# Mutating a minibinder against Cas2

The target is the CRISPR-associated endoribonuclease Cas2 from a Planctomycetaceae bacterium.

Target sequence: MSVWIAAYDIADDKRRSRVASVLLRLGQRIQDSVFVLHLEPEDLPALRLELGAELARDDLFDLYPVDQRGHRSQWRWQRPIDEYNPVIDLD

Starting binder sequence: SEEEEVEKAKETMRFLKSLFDEVLGEEEEKGTPLREIMAIVLRTFGKKYSPEVVAEAKKEAKRILS

Modelled complex:
């Protein structure tokens, strides 16, 4: 069982609610658009397909592993994360 | 209140640190960048919180990462 963070920005209320329902089956909400998920790595492809059926082109969705070698296993829906965080400087 | 929102946003940053420590241990491996996930989560705060609340949460994230 691996621990993941999911974070999203979905403007449409119905799509947002459906995505939240999927994530509630897999973990817990910690903020309005942020969840902690508990996944097996082998379940990730199926989750990506289920989310892809709900997400629109302009929606943002990021799935980030807390363990399991980090960076290379993360999944981002259609856009790099840094295009949306140019004003947030943690350095 | 804005004070309550600041506290909730700061608590989220502290929760992320605690989660990473629990999963990876205090001798944290460099393979899982807590900094990157904090940045992603802070982006979502701009939809809910005022700029002042986001700024306070960012300060807390920087303190944790220092």
């Amino acid at each position: 069982m691996s621990v993941w963070i999911a974070a999203y920005d979905i403007a449409d209320d119905k799509r947002r609610s459906r995505v939240a329902s999927v994530l509630l089956r897999l973990g817990q909400r910690i903020q309005d658009s942020v969840f902690v998920l508990h996944l097996e790595p082998e379940d990730l492809p199926a989750l990506r397909l289920e989310l892809g059926a709900e997400l629109a082109r302009d929606d943002l969705f990021d799935l980030y592993p807390v363990d399991q070698r980090g960076h290379r296993s993360q999944w981002r829906w259609q856009r790099p994360i840094d295009e949306y965080n140019p004003v947030i400087d943690l350095d | 209140s804005e004070e309550e929102e600041v506290e909730k946003a700061k608590e989220t940053m502290r929760f992320l640190k605690s989660l990473f420590d629990e999963v990876l241990g205090e001798e944290e491996e460099k393979g899982t960048p807590l900094r990157e996930i904090m940045a992603i989560v802070l982006r979502t705060f701009g939809k809910k919180y005022s700029p002042e609340v986001v700024a306070e949460a960012k300060k807390e994230a920087k303190r944790i990462l220092s």

All structures and binding effects here are computed, not measured, and may be mistaken.

## 1. L24I, K58Y

Are L24I and K58Y predicted to strengthen binding?

No, predicted binding is far weaker than for the starting design, which remains the parent sequence. Binder Leu24 originally rests against target Asp67, while binder Lys58 touches target Leu90 and hydrogen-bonds to the Asp89 backbone. The mutant has no reliable modelled pose, so neither mutation can be singled out.

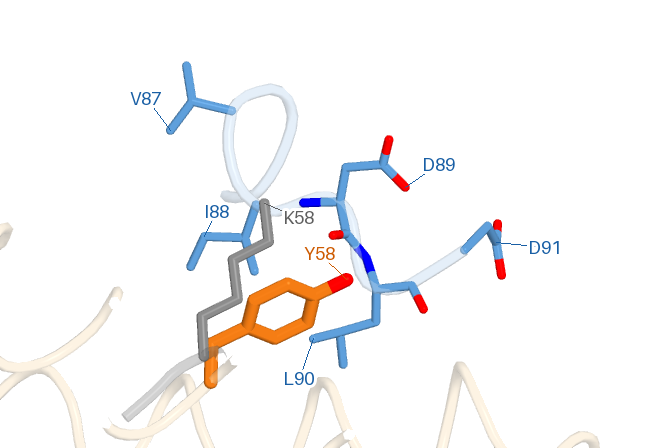
K58Y overlaid on the parent pose, with the old side chain gray, the new one orange and target Val87 through Asp91 blue. The close-ups each come from a single predicted structure, whose polar contacts are dashed; the text counts only contacts that most of the models share.

## 2. I37M, M38I, K47L, A61M

Should I37M, M38I, K47L and A61M make the binder stick better?

No, predicted binding is much worse, with no dependable pose. In the parent sequence, Ile37 meets target Ile5 and Tyr64, and binder Lys47 forms a salt bridge with target Asp9. Leucine cannot supply that charge, one plausible cause.

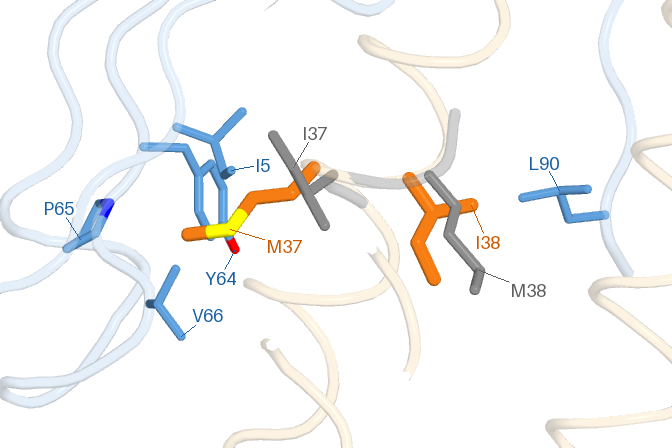
I37M and M38I overlaid on the parent pose, with target Ile5, Tyr64 and Leu90.

## 3. L16H, R43S, T44I, K58D

Is predicted binding preserved with L16H, R43S, T44I and K58D?

No, it is greatly reduced in the model, and placement is uncertain. Polar histidine replaces binder Leu16 against hydrophobic target Ile5, and serine cannot reproduce binder Arg43's salt bridge to target Asp62. Binder Asp58 might also repel target Asp89.

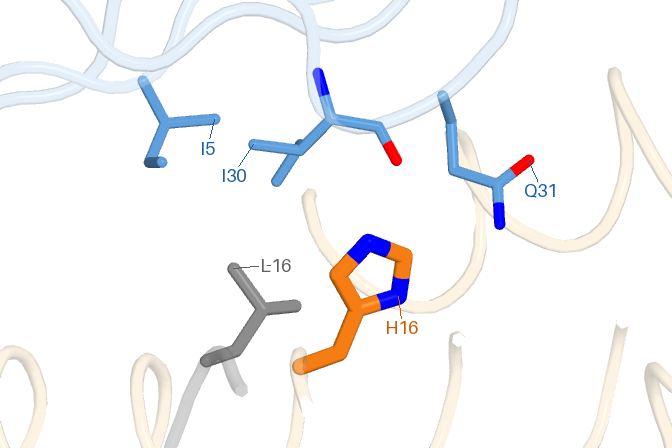
L16H overlaid on the parent pose, with target Ile5, Ile30 and Gln31.

## 4. T32V, A39L, L42Y, T44E

Are T32V, A39L, L42Y and T44E likely to hurt the interaction?

Yes, they likely hurt it badly, and no clear pose emerges. On the binder's second helix, tyrosine may fit poorly where Leu42 meets target Ile88 and Leu90. T44E may also bury a charge beside target Ala7 and Val34.

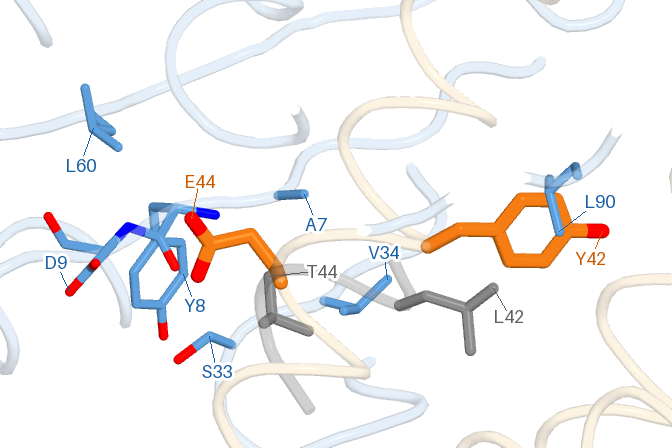
T44E and L42Y overlaid on the parent pose, with target Ala7, Val34 and Leu90.

## 5. E5K, P33N, K47R, K48Q

Are E5K, P33N, K47R and K48Q predicted to strengthen binding?

Yes, predicted binding strengthens, and all four enter the parent sequence. Binder Pro33 only grazes target Tyr64, whereas asparagine hydrogen-bonds to the target's Pro65 backbone. Binder Arg47 keeps the salt bridge to target Asp9 and reaches Ala11. K48Q trades a salt bridge with target Asp32 for a hydrogen bond to target Gln31, while binder position 5 makes no lasting contact either way. The new hydrogen bonds may explain the gain, but no mutation is tested alone.

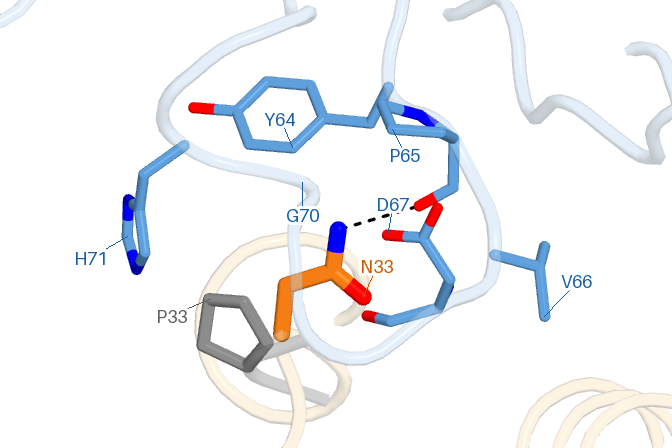
P33N with target Tyr64, Pro65 and Val66.

## 6. A9R, G31R, R35E, R47E

Should A9R, G31R, R35E and R47E make the binder stick better?

No, modelled binding is far worse, without a trustworthy pose. R47E reverses the charge facing target Asp9, probably turning attraction into repulsion. Replacing binder Arg35 against target Ile88, or adding bulky arginines at the interface edge, could also contribute.

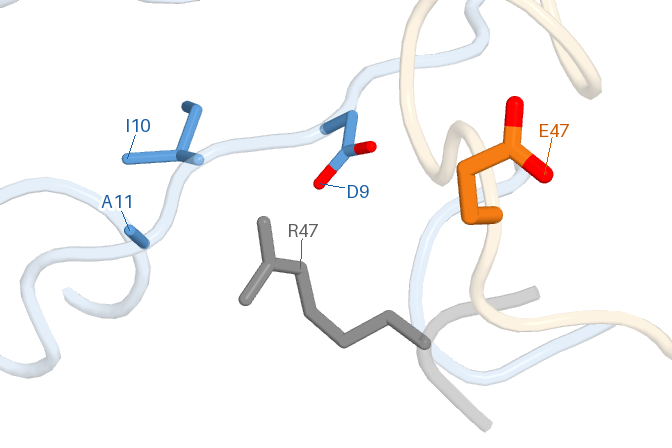
R47E overlaid on the parent pose, with target Asp9, Ile10 and Ala11.

## 7. F15M, L16F, E36D, F45I

Is predicted binding preserved with F15M, L16F, E36D and F45I?

No, it is predicted to fall sharply. F15M loses contact with target Val36, and F45I leaves only a glancing touch on target Gln31. E36D gives up target His71 but hydrogen-bonds to target Tyr64. Binder Phe16 keeps target Ile5 and adds Ile30, which apparently cannot offset the packing lost elsewhere.

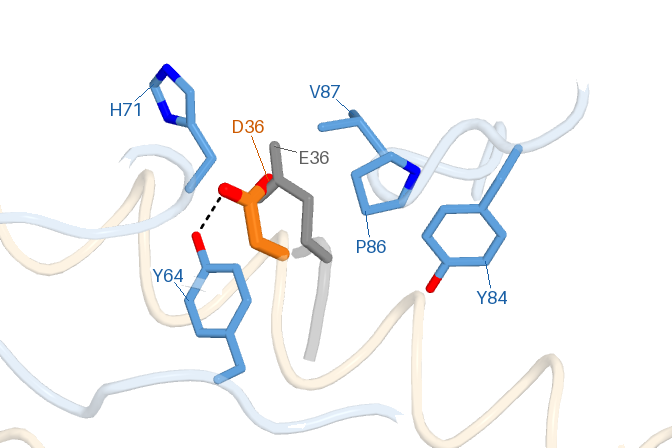
E36D with target Tyr64 and His71.

## 8. E28Y, I37Y, R43Y, K58R

Are E28Y, I37Y, R43Y and K58R likely to hurt the interaction?

Yes, a large loss is expected. Binder Tyr43 and Arg58 add contacts, while Tyr28 in the binder's loop makes no steady one. I37Y loses target Ile5 and hydrogen-bonds to the target's Pro65 backbone, as binder Asn33 no longer does. The ring may suit this hydrophobic site poorly, though the contacts do not settle the cause.

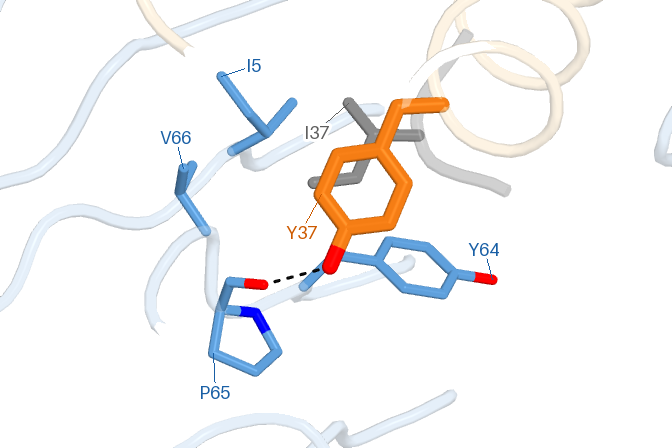
I37Y with target Ile5, Tyr64 and Pro65.

## 9. E36Q, I37F

Are E36Q and I37F predicted to strengthen binding?

No, predicted binding gets much weaker. E36Q loses target Tyr64 and His71, and I37F keeps target Tyr64 but loses Ile5. On the binder's first helix, Leu16, Leu19 and Val23 lose target Ile5, Val36 and Val3, respectively. A ring at binder position 37 may disturb the shared hydrophobic face, although E36Q could matter too.

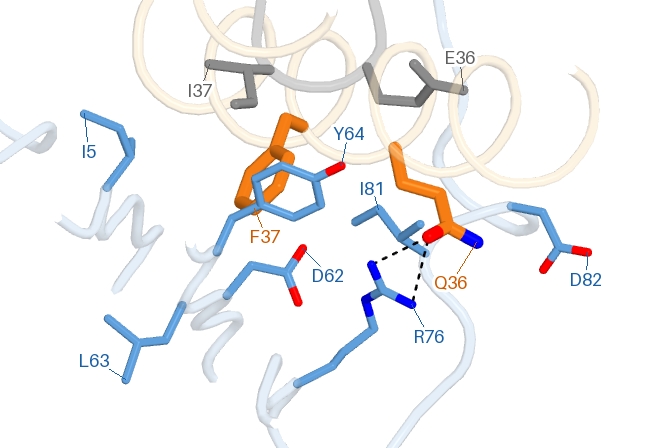
I37F and E36Q with target Ile5, Tyr64 and Ile81.

## 10. L19Y, E36H, Y49Q, K62F

Should L19Y, E36H, Y49Q and K62F make the binder stick better?

No, computed binding is far worse, and the pose is unresolved. Tyrosine may crowd binder Leu19's site against target Val3 and Val36. The other mutations replace binder Glu36, Tyr49 and Lys62, which hydrogen-bond to target His71, Gln31 and the Leu90 backbone, respectively.

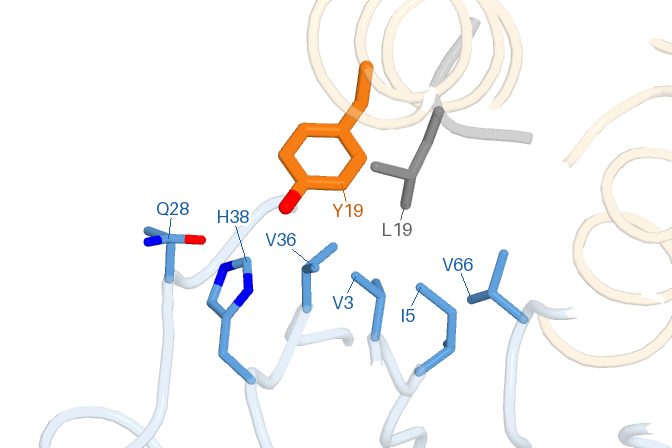
L19Y with target Val3, Ile5 and Val36.

## 11. L16R, R47N

Is predicted binding preserved with L16R and R47N?

No, it drops steeply in the model, leaving no convincing pose. L16R puts a charge where leucine meets target Ile5, and R47N removes the charge paired with target Asp9. Either could account for the loss.

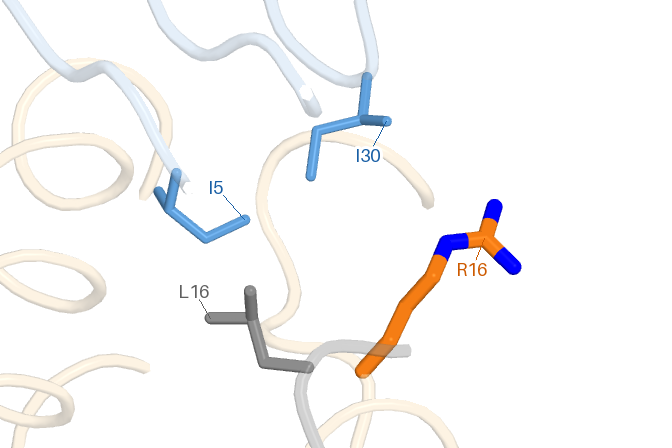
L16R overlaid on the parent pose, with target Ile5 and Ile30.

## 12. K8R, A39F

Are K8R and A39F likely to hurt the interaction?

No, it is expected to stay about the same, and neither is kept. Binder position 8 still only brushes the target. Binder Phe39 gains packing against target Ile88, perhaps offset by binder Asn33 losing its hydrogen bond to target Pro65.

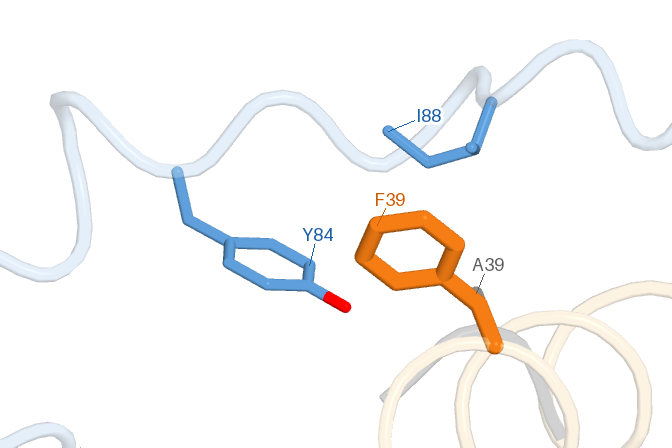
A39F with target Tyr84 and Ile88.

## 13. R43Q, K58R

Are R43Q and K58R predicted to strengthen binding?

No, predicted binding stays about level, and the parent sequence is unchanged. R43Q exchanges contact with target Leu60 for Tyr84, while K58R keeps a long, positive side chain against target Leu90. Binder Asn33 again loses its bond to target Pro65, suggesting that this bond is dispensable.

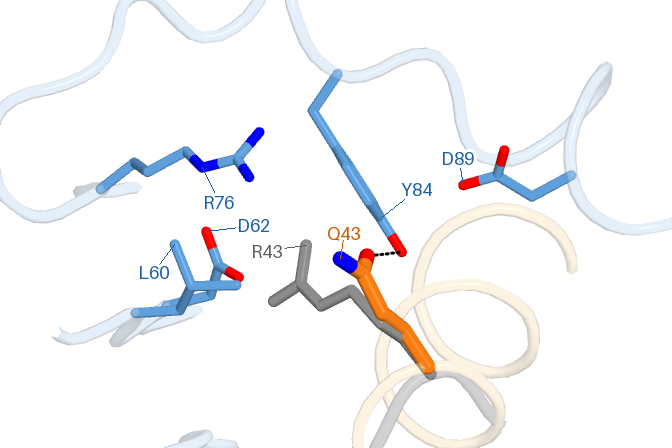
R43Q with target Leu60, Asp62 and Tyr84.

## 14. I37L, T44I

Should I37L and T44I make the binder stick better?

Yes, predicted binding improves, and both join the parent sequence. Binder Leu37 retains target Ile5 and Tyr64. Binder Ile44 keeps threonine's contacts with target Ala7 and Tyr8 and adds Asp9 and Leu60, plausibly covering the target's strands more fully. Binder Leu19 also trades target Val36 for Ile5. Neither mutation earns sole credit, and T44I does not rescue mutant 3.

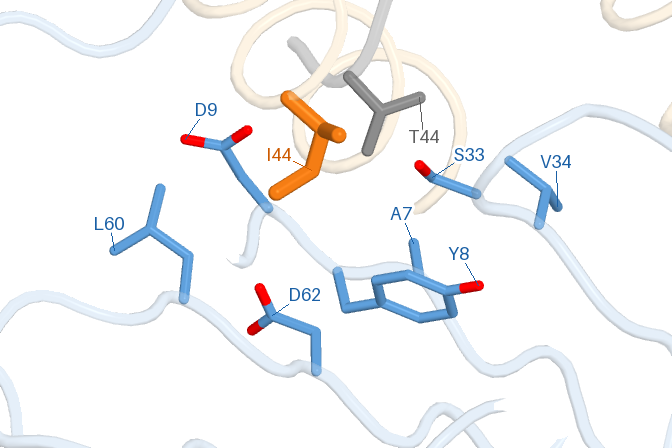
T44I with target Ala7, Tyr8, Asp9 and Leu60.

## 15. K8E, L37A, A39K, I40V

Is predicted binding preserved with K8E, L37A, A39K and I40V?

Yes, it is essentially preserved in the model, though none is kept. Binder Ala37 loses target Ile5, and binder Glu8 sits near the like charge of target Asp32. Binder Val40 retains target Asp62 and Tyr64. Gains may compensate: binder Lys39 lies against target Ile88 and Leu90, and binder Arg43 pairs with target Asp62.

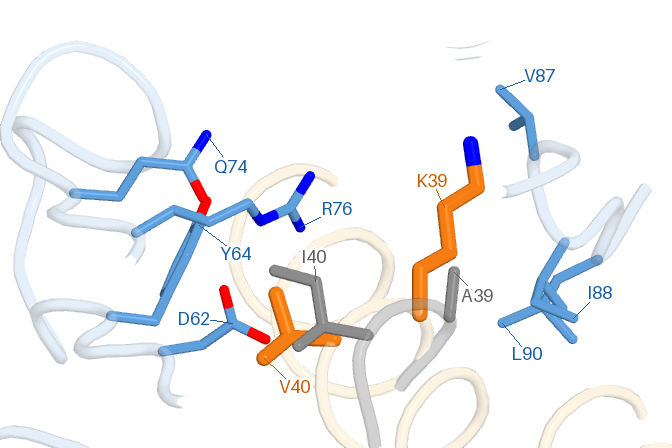
I40V and A39K with target Asp62, Tyr64, Ile88 and Leu90.

## 16. L24M, A39K

Are L24M and A39K likely to hurt the interaction?

No, little change is predicted, and the parent sequence stands. Binder position 24 only skims the target with either side chain. Binder Lys39 again reaches target Ile88 and Leu90, so extra packing from this position seems to add little.

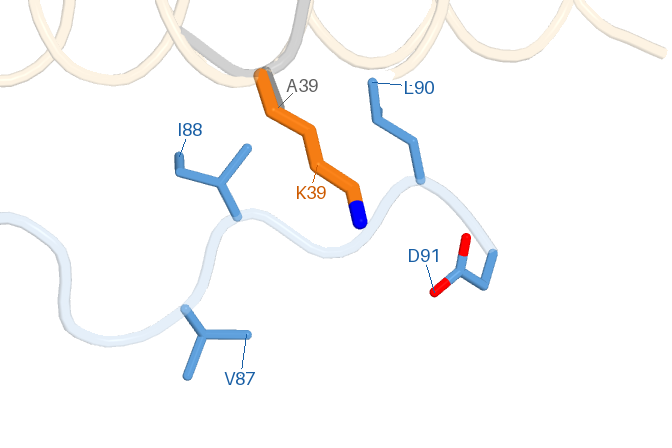
A39K with target Val87, Ile88 and Leu90.

## 17. K5E, K8E, E27A, E52K

Are K5E, K8E, E27A and E52K predicted to strengthen binding?

No, predicted binding is far weaker, with no reliable pose. Binder Lys8 only grazes target Gln31, and the other three positions have no steady partner. The contacts do not explain this result.

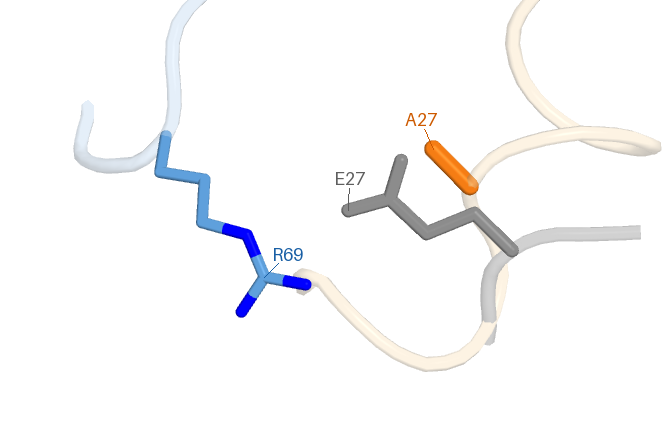
E27A overlaid on the parent pose, with target Arg69.

## What the target wants

The best predicted design is mutant 14, which carries E5K, P33N, I37L, T44I, K47R and K48Q and has a confidently modelled interface.

Final binder sequence: SEEEKVEKAKETMRFLKSLFDEVLGEEEEKGTNLRELMAIVLRIFGRQYSPEVVAEAKKEAKRILS

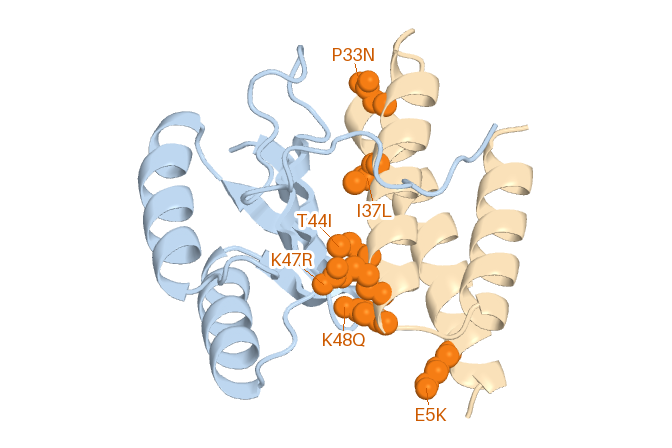
The final complex, with the target pale blue, the binder pale orange and side chains that differ from the start as orange spheres.

The predictions favor a hydrophobic face spanning two binder helices. On the first, Phe15, Leu16, Leu19, Phe20 and Val23 cover target Val3, Ile5, Ile30 and Val66. On the second, aliphatic Leu37, Ile40 and Ile44 cover the target's strands around Tyr64, Ala7 and Leu60. Binder Leu42 and the long side chains of Arg35, Lys58 and Lys62 hold the target loop at Leu90.

Around that face, the predictions favor a positive charge at binder position 47 for target Asp9, and hydrogen-bonding residues such as binder Asn33, Glu36, Gln48 and Tyr49, with binder Phe45 against target Gln31. Binder positions 39 and 43 appear more tolerant.

They disfavor rings at binder positions 16, 19 and 37, charge at 16 or 44, and loss of the positive charge at 47. Every mutant combines several mutations, so each of these preferences is an inference.